# Designing a minibinder for a bacterial transferase hexapeptide repeat protein

Target sequence: MEKTYYQAPTAAVLGDVELGDGVSVWFSSVVRGDENRIKIGNQTNIQENCTVHVEEGHPVLVGERVTVGHNTILHGCTIGDETMIGMGSIIMNGAEIGTHCFIGAGSLVTEGTVIPDGSLAFGRPAKVVRPVTEVEIRHIRESSRYYVETAQNHLIEKKS

Starting binder: MSEETRKLLRALRRATFHLSTAGFNFYFMTVDPDNAGKGEKEFLRVQEALIDLIEDIDELLAQN

In silico complex, binder last:
């Protein structure tokens, strides 16, 4: 692939940040890897108005095909592949969210919380309420595909 | 397939995806985690219909 990621004009990406192929970082988001590293896996989208920040001892590691919904704070946490972080969520230092998870909109995942693979969790504080269903996994995959395609259209329009 | 039809299918897919997303957002912002089982089957049935439609559209768009 010739051009591998999209960063919207009003997004800021600073410091030790690795963006995978097909990643998109949308308007007014800040990804700041100044006190530790940030890695964002392939085909993951960081939607509008997100804050991704780190501190000493707490890098941010986000897997592949993850959706980070509008107005979300990721602070010093890890997130497994094919996981949905619902818009307006706050994910605190040391939180570990597994693969194939669905974090409902508006959730607070408190410091050091471990959400096992395949969990649906939500609330303030977030609670695991059941396993993620196949329908939800399909939605997560569609969200990644949608944002990869949408970002590609922005890249094509700039070249013409 | 004509370009007009292809454009309509992409628009429908986009609208269906946004409807599915809005559904998840409203569900999680209104349902009490301690009581999440009520109405969940109906919610998931609707979500399945939406994702089925998106996948059908994707299959059509993959055709020549």
């Amino acid at each position: 692939m010739e051009k591998t990621y999209y960063q919207a004009p009003t997004a800021a990406v600073l410091g030790d940040v690795e963006l995978g192929d097909g990643v998109s970082v949308w308007f007014s988001s800040v990804v700041r890897g100044d006190e530790n590293r940030i890695k964002i896996g392939n085909q993951t989208n960081i939607q509008e108005n997100c804050t991704v920040h780190v501190e000493e001892g707490h890098p941010v590691l986000v897997g592949e095909r993850v959706t980070v919904g509008h107005n979300t704070i990721l602070h010093g946490c890890t997130i497994g592949d094919e996981t949905m972080i619902g818009m307006g969520s706050i994910i605190m230092n040391g939180a570990e969210i597994g693969t194939h998870c669905f974090i409902g909109a508006g959730s607070l995942v408190t410091e050091g919380t471990v959400i096992p693979d395949g969990s649906l969790a939500f609330g303030r504080p977030a609670k695991v309420v059941r396993p993620v269903t196949e329908v939800e996994i399909r939605h997560i995959r569609e969200s990644s595909r949608y944002y990869v395609e949408t970002a590609q259209n922005h890249l094509i329009e700039k070249k013409s | 397939m004509s370009e007009e039809t292809r454009k309509l299918l992409r628009a429908l897919r986009r609208a269906t995806f946004h409807l599915s997303t809005a559904g998840f957002n409203f569900y999680f912002m209104t349902v009490d985690p301690d009581n999440a089982g009520k109405g969940e089957k109906e919610f998931l049935r609707v979500q399945e219909a939406l994702i089925d439609l998106i996948e059908d559209i994707d299959e059509l768009l993959a055709q020549n």

All structures and binding effects here are predicted in silico, not measured.

## 1. Position 36

Does isoleucine in place of the binder's Ala36 reduce affinity for the target?

Result: No, predicted affinity increases. From the loop between the binder's helices, alanine touches the target's Phe122, while isoleucine also reaches Val129. Fuller coverage of this hydrophobic patch probably outweighs a salt bridge lost between binder Arg13 and target Glu149. This variant becomes the template, the best design so far, on which new substitutions are made and judged.

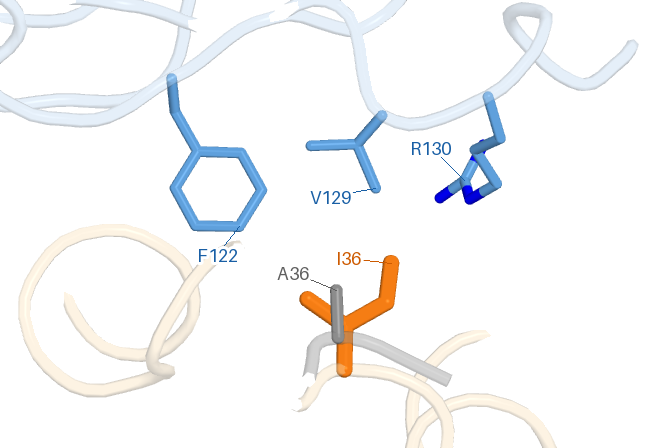
Isoleucine in place of Ala36 near Phe122 and Val129, with the old side chain gray, the new one orange and target residues blue. The close-ups each come from a single predicted structure, whose polar contacts are dashed; the text follows the consensus of the predictions, so the two can differ.

## 2. Positions 14, 29, 40 and 55

Does binding gain or suffer with serine in place of Arg14, isoleucine in place of Met29, glutamine in place of Glu40 and tyrosine in place of Glu55?

Result: It is predicted to suffer. In helix 2, Gln40 and Tyr55 still touch the target's Arg130 and Arg138, but neutral side chains cannot keep the salt bridges, a likely cost. In helix 1, Ser14 hydrogen-bonds to target Tyr146, while Ile29 loses target Ala105.

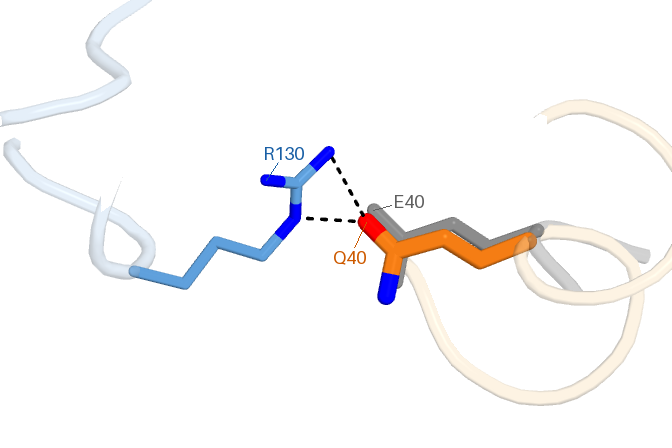
Glutamine in place of Glu40, beside target Arg130.

## 3. Positions 25, 29 and 40

How is the bound state affected by aspartate in place of Asn25, leucine in place of Met29 and aspartate in place of Glu40?

Result: It is stabilised in the prediction, and all three substitutions enter the template. The target partners stay the same: Met87 and Ala105 for position 25 in helix 1, Ala105 for position 29, and salt-bridged Arg130 for position 40. The contacts do not explain the gain.

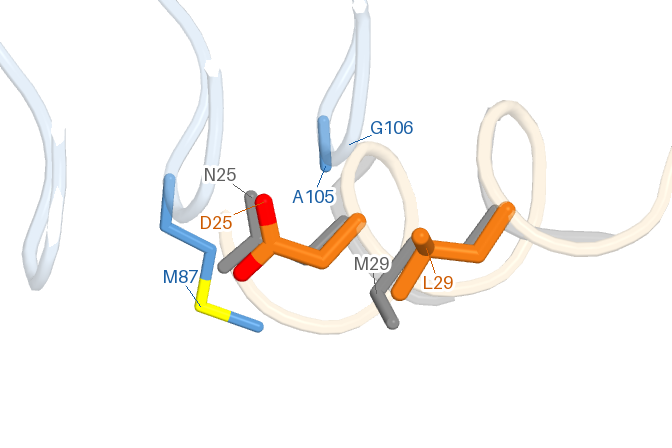
Aspartate in place of Asn25 and leucine in place of Met29, near target Met87 and Ala105.

## 4. Position 20

Might a variant with lysine in place of Ser20 bind more poorly?

Result: Yes, poorer binding is expected. Lysine keeps this helix 1 position's hydrogen bond to target His139, adding another to Ser143 and a salt bridge to Glu142. However, binder Phe17 loses target His139, and binder His18 loses target Tyr146. The long side chain may disturb its neighbours more than its new bonds repay.

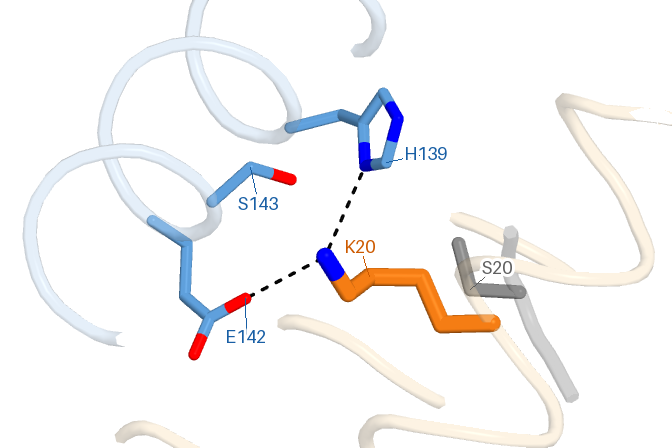
Lysine in place of Ser20, with target His139, Glu142 and Ser143.

## 5. Positions 17, 18 and 52

Is the binder less effective with leucine in place of Phe17, lysine in place of His18 and leucine in place of Asp52?

Result: Yes, it is predicted to bind far less effectively. In helix 1, Phe17 lies along the target's His139, Glu142, Ser143 and Tyr146, whereas leucine reaches only Glu142 and Tyr146. Lys18 gives up histidine's hydrogen bond to that tyrosine, and Leu52 in helix 2 cannot salt-bridge to target Arg138. Any of these losses could contribute.

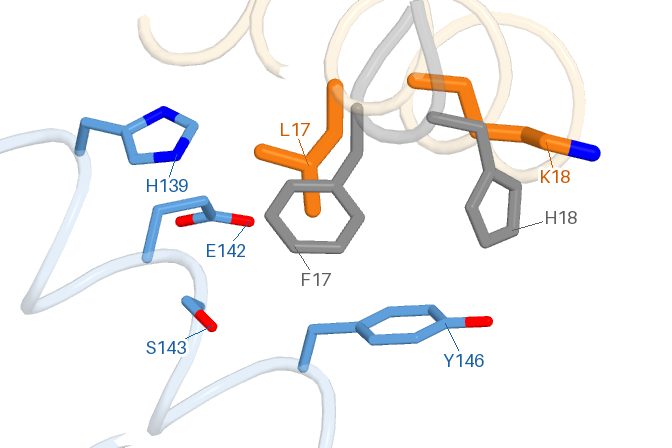
Leucine in place of Phe17 and lysine in place of His18, near target His139 and Tyr146.

## 6. Positions 28, 29, 34 and 52

How would you rate glutamate in place of Phe28, methionine in place of Leu29, asparagine in place of Asp34 and asparagine in place of Asp52?

Result: Very harmful to predicted binding. Phe28 in helix 1 nestles among the target's Phe102, Gly104, Leu120 and Phe122. Glutamate hydrogen-bonds to the backbone of target Ala105, but abandons Leu120 and Phe122 and brings charge to a greasy surface, plausibly at great cost. Met29 and the loop's Asn34 lose steady contact, and Asn52 holds target Arg138 by a hydrogen bond instead of a salt bridge.

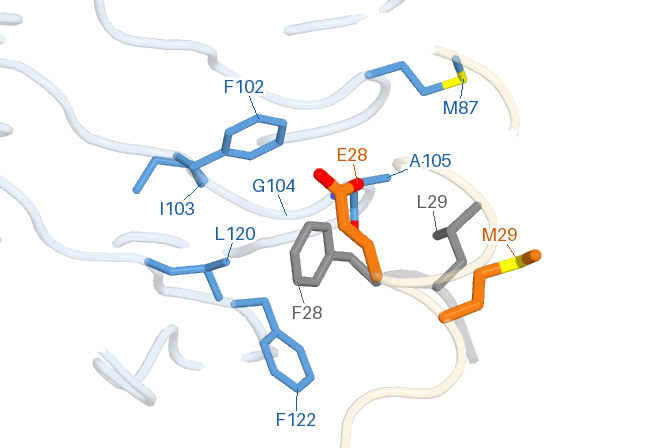
Glutamate in place of Phe28 and methionine in place of Leu29, near target Phe102, Ala105 and Phe122.

## 7. Positions 32, 40 and 51

Does affinity fall with proline in place of Asp32, serine in place of Asp40 and valine in place of Ile51?

Result: Yes, predicted affinity falls sharply. Ser40 forfeits the salt bridge to target Arg130, and Val51 in helix 2 keeps target Arg138 but loses Glu142. Asp32 only grazed target Phe122, yet proline may reshape the loop, since binder Pro33 and Asp34 both let go of target Lys127.

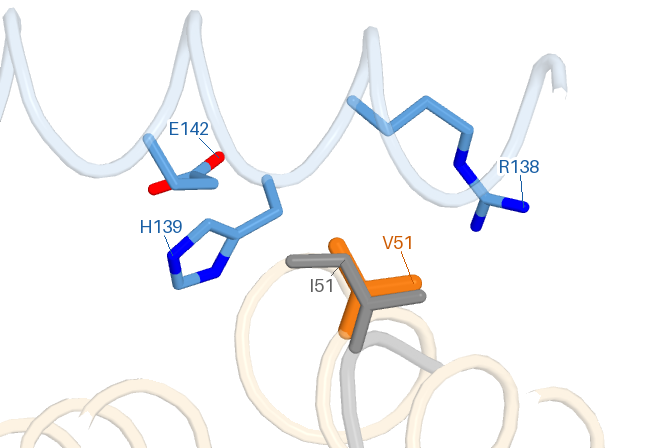
Valine in place of Ile51, near target Arg138 and Glu142.

## 8. Positions 25, 33, 51 and 55

Is binding helped or harmed by tyrosine in place of Asp25, valine in place of Pro33, tyrosine in place of Ile51 and aspartate in place of Glu55?

Result: Harmed, the prediction says. Tyr51 gains the target's Val135 and His139, and Asp55 preserves the Arg138 salt bridge. But Tyr25 loses target Ala105, Val33 only skims the surface where proline met target Phe122 and Lys127, and binder Asp34 loses its salt bridge. These and other losses seem to outweigh the gains.

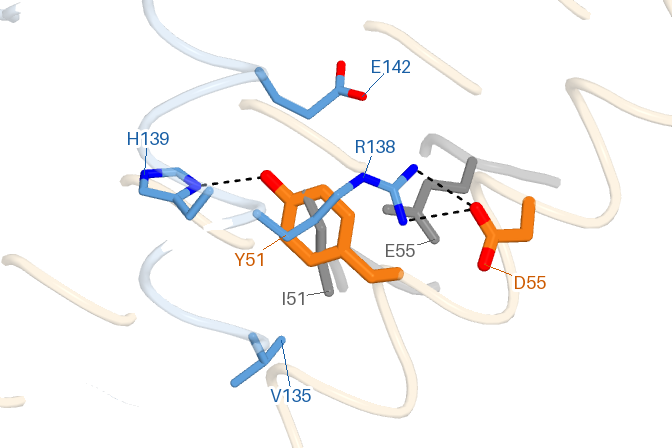
Tyrosine in place of Ile51 and aspartate in place of Glu55, near target Val135, Arg138 and His139.

## 9. Position 31

What does isoleucine in place of Val31 do to the bound state?

Result: The modelled bound state is destabilised. Valine merely brushes target Phe122, and isoleucine makes no steady contact. Binder Pro33 and Asp34 lose target Lys127, and binder Phe17 loses target His139. Even one extra carbon in this loop may shift how the binder sits.

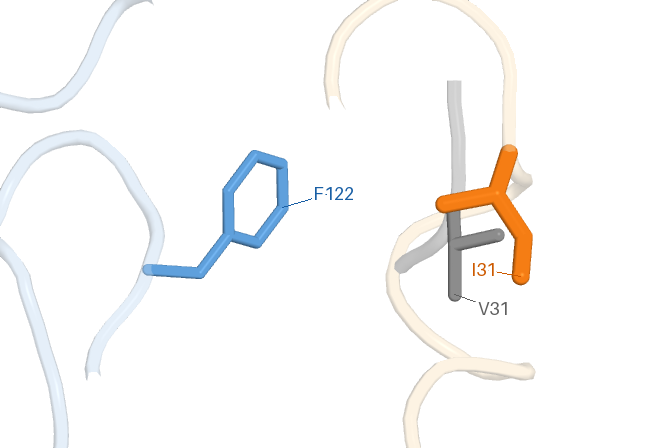
Isoleucine in place of Val31, beside target Phe122.

## 10. Positions 13, 24, 29 and 51

Would you expect poorer binding with lysine in place of Arg13, tyrosine in place of Phe24, methionine in place of Leu29 and valine in place of Ile51?

Result: Yes, poorer binding is expected. In helix 1, Lys13 keeps the salt bridge to target Glu142, and Tyr24 keeps phenylalanine's target partners, Phe102, Glu136 and His139. Met29 loses target Ala105, Val51 loses target Glu142, and binder Asp40 parts from target Arg130. No single cause can be isolated.

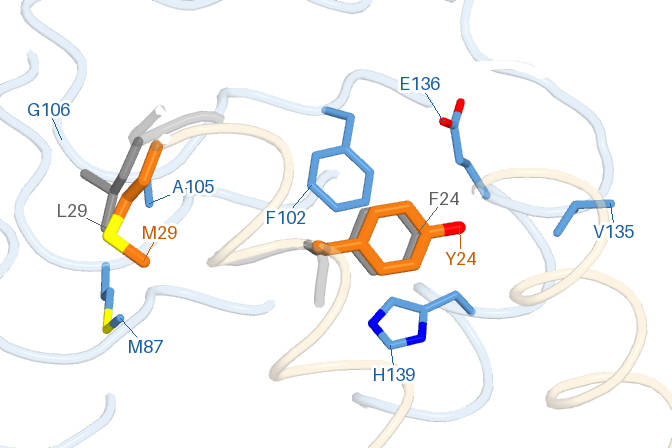
Tyrosine in place of Phe24 and methionine in place of Leu29, near target Phe102, Ala105 and His139.

## 11. Positions 29, 36 and 40

Do methionine in place of Leu29, alanine in place of Ile36 and glutamate in place of Asp40 make the binder less effective?

Result: Yes, predicted binding weakens. These reversions keep the contact with target Ala105 and the salt bridge to Arg130, but alanine scarcely reaches the target's Phe122 and Val129. That fits the first variant, where isoleucine alone improved the prediction.

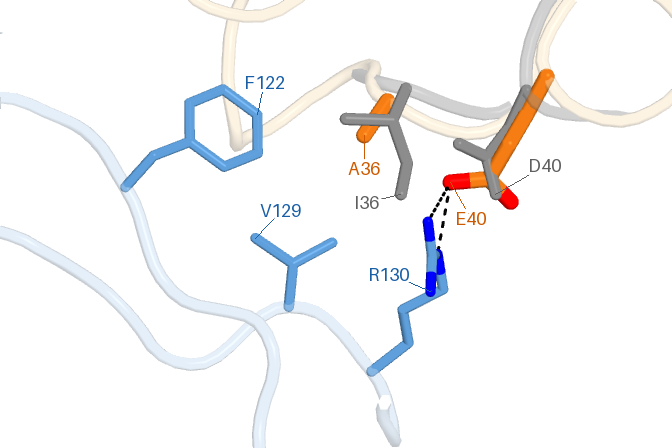
Alanine in place of Ile36 and glutamate in place of Asp40, near target Phe122, Val129 and Arg130.

## 12. Positions 14, 17, 20 and 48

How do you rate histidine in place of Arg14, methionine in place of Phe17, glycine in place of Ser20 and aspartate in place of Glu48?

Result: Strongly harmful, by prediction. His14 gains a hydrogen bond to target Tyr146, and Asp48 in helix 2 a salt bridge to target Arg138. Yet target His139 loses both the ring of binder Phe17 and the hydrogen bond from Ser20, which may matter more. Glycine also tends to loosen helices.

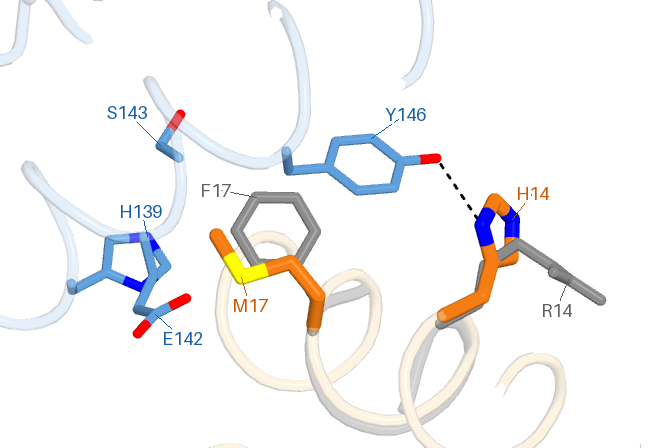
Methionine in place of Phe17 and histidine in place of Arg14, near target His139 and Tyr146.

## 13. Positions 24, 34 and 36

Is affinity reduced by aspartate in place of Phe24, glutamate in place of Asp34 and leucine in place of Ile36?

Result: Yes, computed affinity drops greatly. Glu34 still salt-bridges to target Lys127, and Leu36 still covers target Phe122 and Val129. Asp24 is the likelier cause: it keeps only target Phe102, losing Glu136 and His139, and puts a negative charge where a ring lay against an acidic side chain.

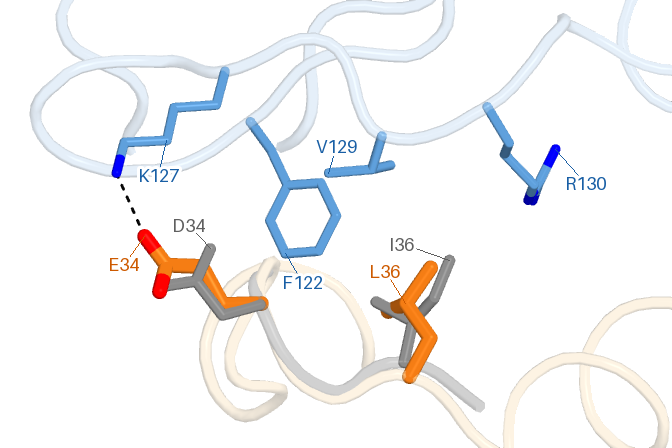
Leucine in place of Ile36 and glutamate in place of Asp34, near target Phe122, Lys127 and Val129.

## 14. Positions 13, 47, 52 and 54

Do lysine in place of Arg13, methionine in place of Gln47, asparagine in place of Asp52 and valine in place of Ile54 help or harm binding?

Result: They help predicted binding, and all join the template. Lys13 keeps the salt bridge to target Glu142 without arginine's closeness to target Arg145, perhaps easing repulsion. In helix 2, Met47 grazes target Val135 as glutamine did, Val54 stays against target Glu142, and Asn52 trades the salt bridge with target Arg138 for a hydrogen bond. Lys13 and Asn52 also appeared in poorer variants, so the credit belongs to the combination.

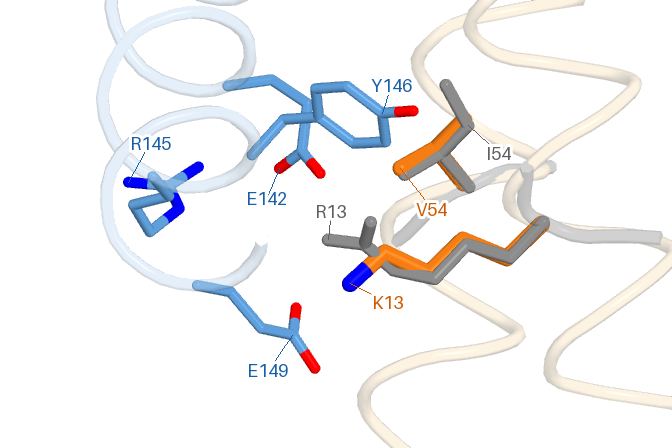
Lysine in place of Arg13 and valine in place of Ile54, near target Glu142 and Arg145.

## 15. Positions 28, 55 and 58

How does the bound state respond to leucine in place of Phe28, proline in place of Glu55 and glutamate in place of Asp58?

Result: It is predicted to be greatly destabilised, with no reliable binding arrangement from which to read contacts. Leucine may underfill the target's patch around Phe102 and Phe122. Proline removes the acid that paired with target Arg138 and could distort helix 2. Further along that helix, Glu58 retains a negative charge that lay near target Glu142.

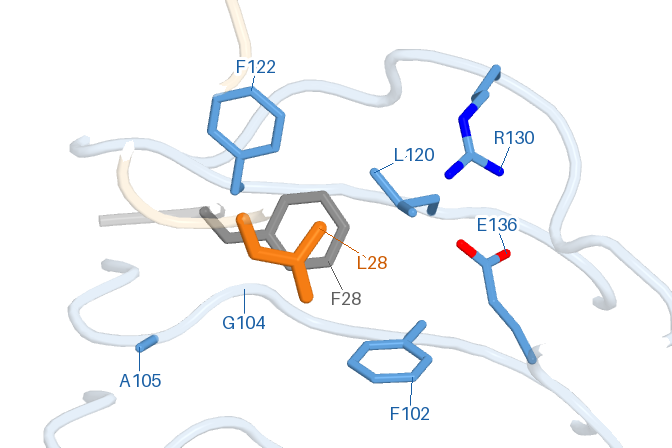
Leucine in place of Phe28, with target Phe102, Leu120 and Phe122.

## 16. Positions 10, 24 and 51

Might binding be poorer with lysine in place of Arg10, tyrosine in place of Phe24 and valine in place of Ile51?

Result: Yes, it is expected to be poorer. Position 10 in helix 1 makes no steady contact either way, and Tyr24 retains its partners. Val51 moves from the target's Arg138 and Glu142 to Val135, while binder Asp40 and Glu48 lose salt bridges to target Arg130 and Arg138. As in variant 10, Tyr24 and Val51 together may unsettle helix 2.

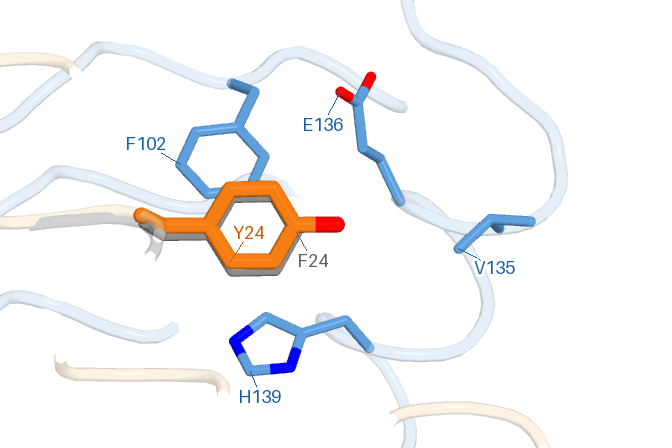
Tyrosine in place of Phe24, near target Phe102, Glu136 and His139.

## 17. Positions 7, 51 and 54

Is the binder less effective with glutamate in place of Lys7, valine in place of Ile51 and isoleucine in place of Val54?

Result: No, predicted binding is about the same, and the template stands. Position 7 in helix 1 has no steady target contact before or after. Val51 loses target Glu142, which Ile54 touches just as valine did. Valine at 51 thus seems tolerable here, possibly because the larger Ile54 compensates.

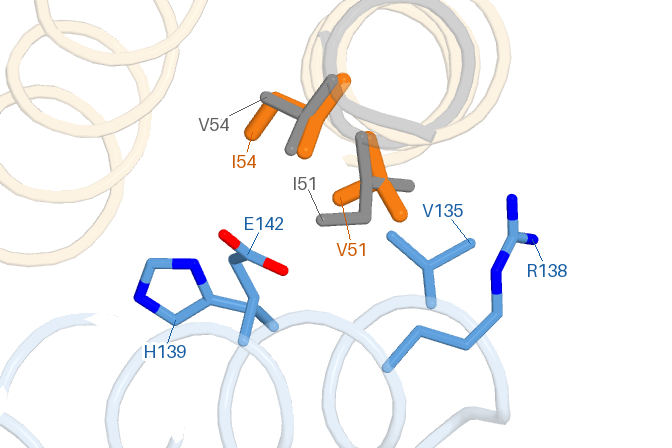
Valine in place of Ile51 and isoleucine in place of Val54, near target Arg138 and Glu142.

## What the target wants from a binder

The best design is variant 14, which also carries the substitutions of variants 1 and 3. It is predicted to bind far better than the starting binder, with a confidently modelled interface.

Final binder: MSEETRKLLRALKRATFHLSTAGFDFYFLTVDPDNIGKGDKEFLRVMEALINLVEDIDELLAQN

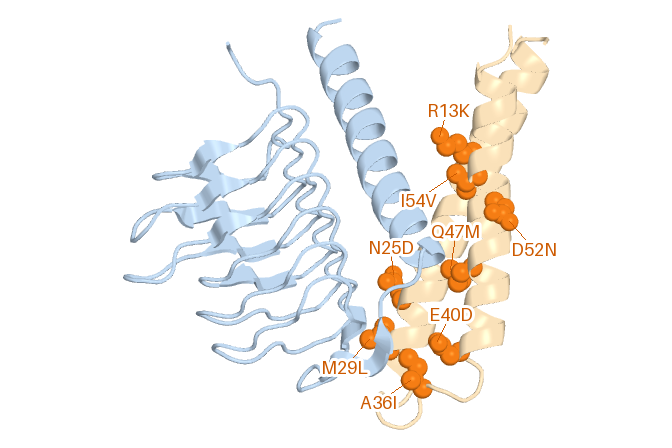
The final complex, with the target pale blue, the binder pale orange and side chains that differ from the start as orange spheres.

The predictions favor phenylalanine at binder positions 17, 24 and 28, covering the target from Tyr146 and His139 across to Phe102 and Phe122, although these positions were only changed alongside others. The clearest single gain is a larger hydrophobic side chain, isoleucine, at 36, against target Phe122 and Val129. Binder Leu29 and Ile51 add nonpolar contact with target Ala105 and Arg138 respectively.

Around this core, the predictions favor acids at binder positions 34 and 40, facing target Lys127 and Arg130, and at 48 and 55, facing target Arg138, where a neutral asparagine at 52 is accommodated. A positive side chain at 13 suits target Glu142, while binder His18 and a small serine at 20 supply hydrogen bonds to target Tyr146 and His139.

They disfavor lysine at 20 and isoleucine at 31 and, on evidence from combined substitutions, acids at 24 or 28 and proline at 32 or 55. New contacts seldom appear to pay when they come at the expense of those already in place.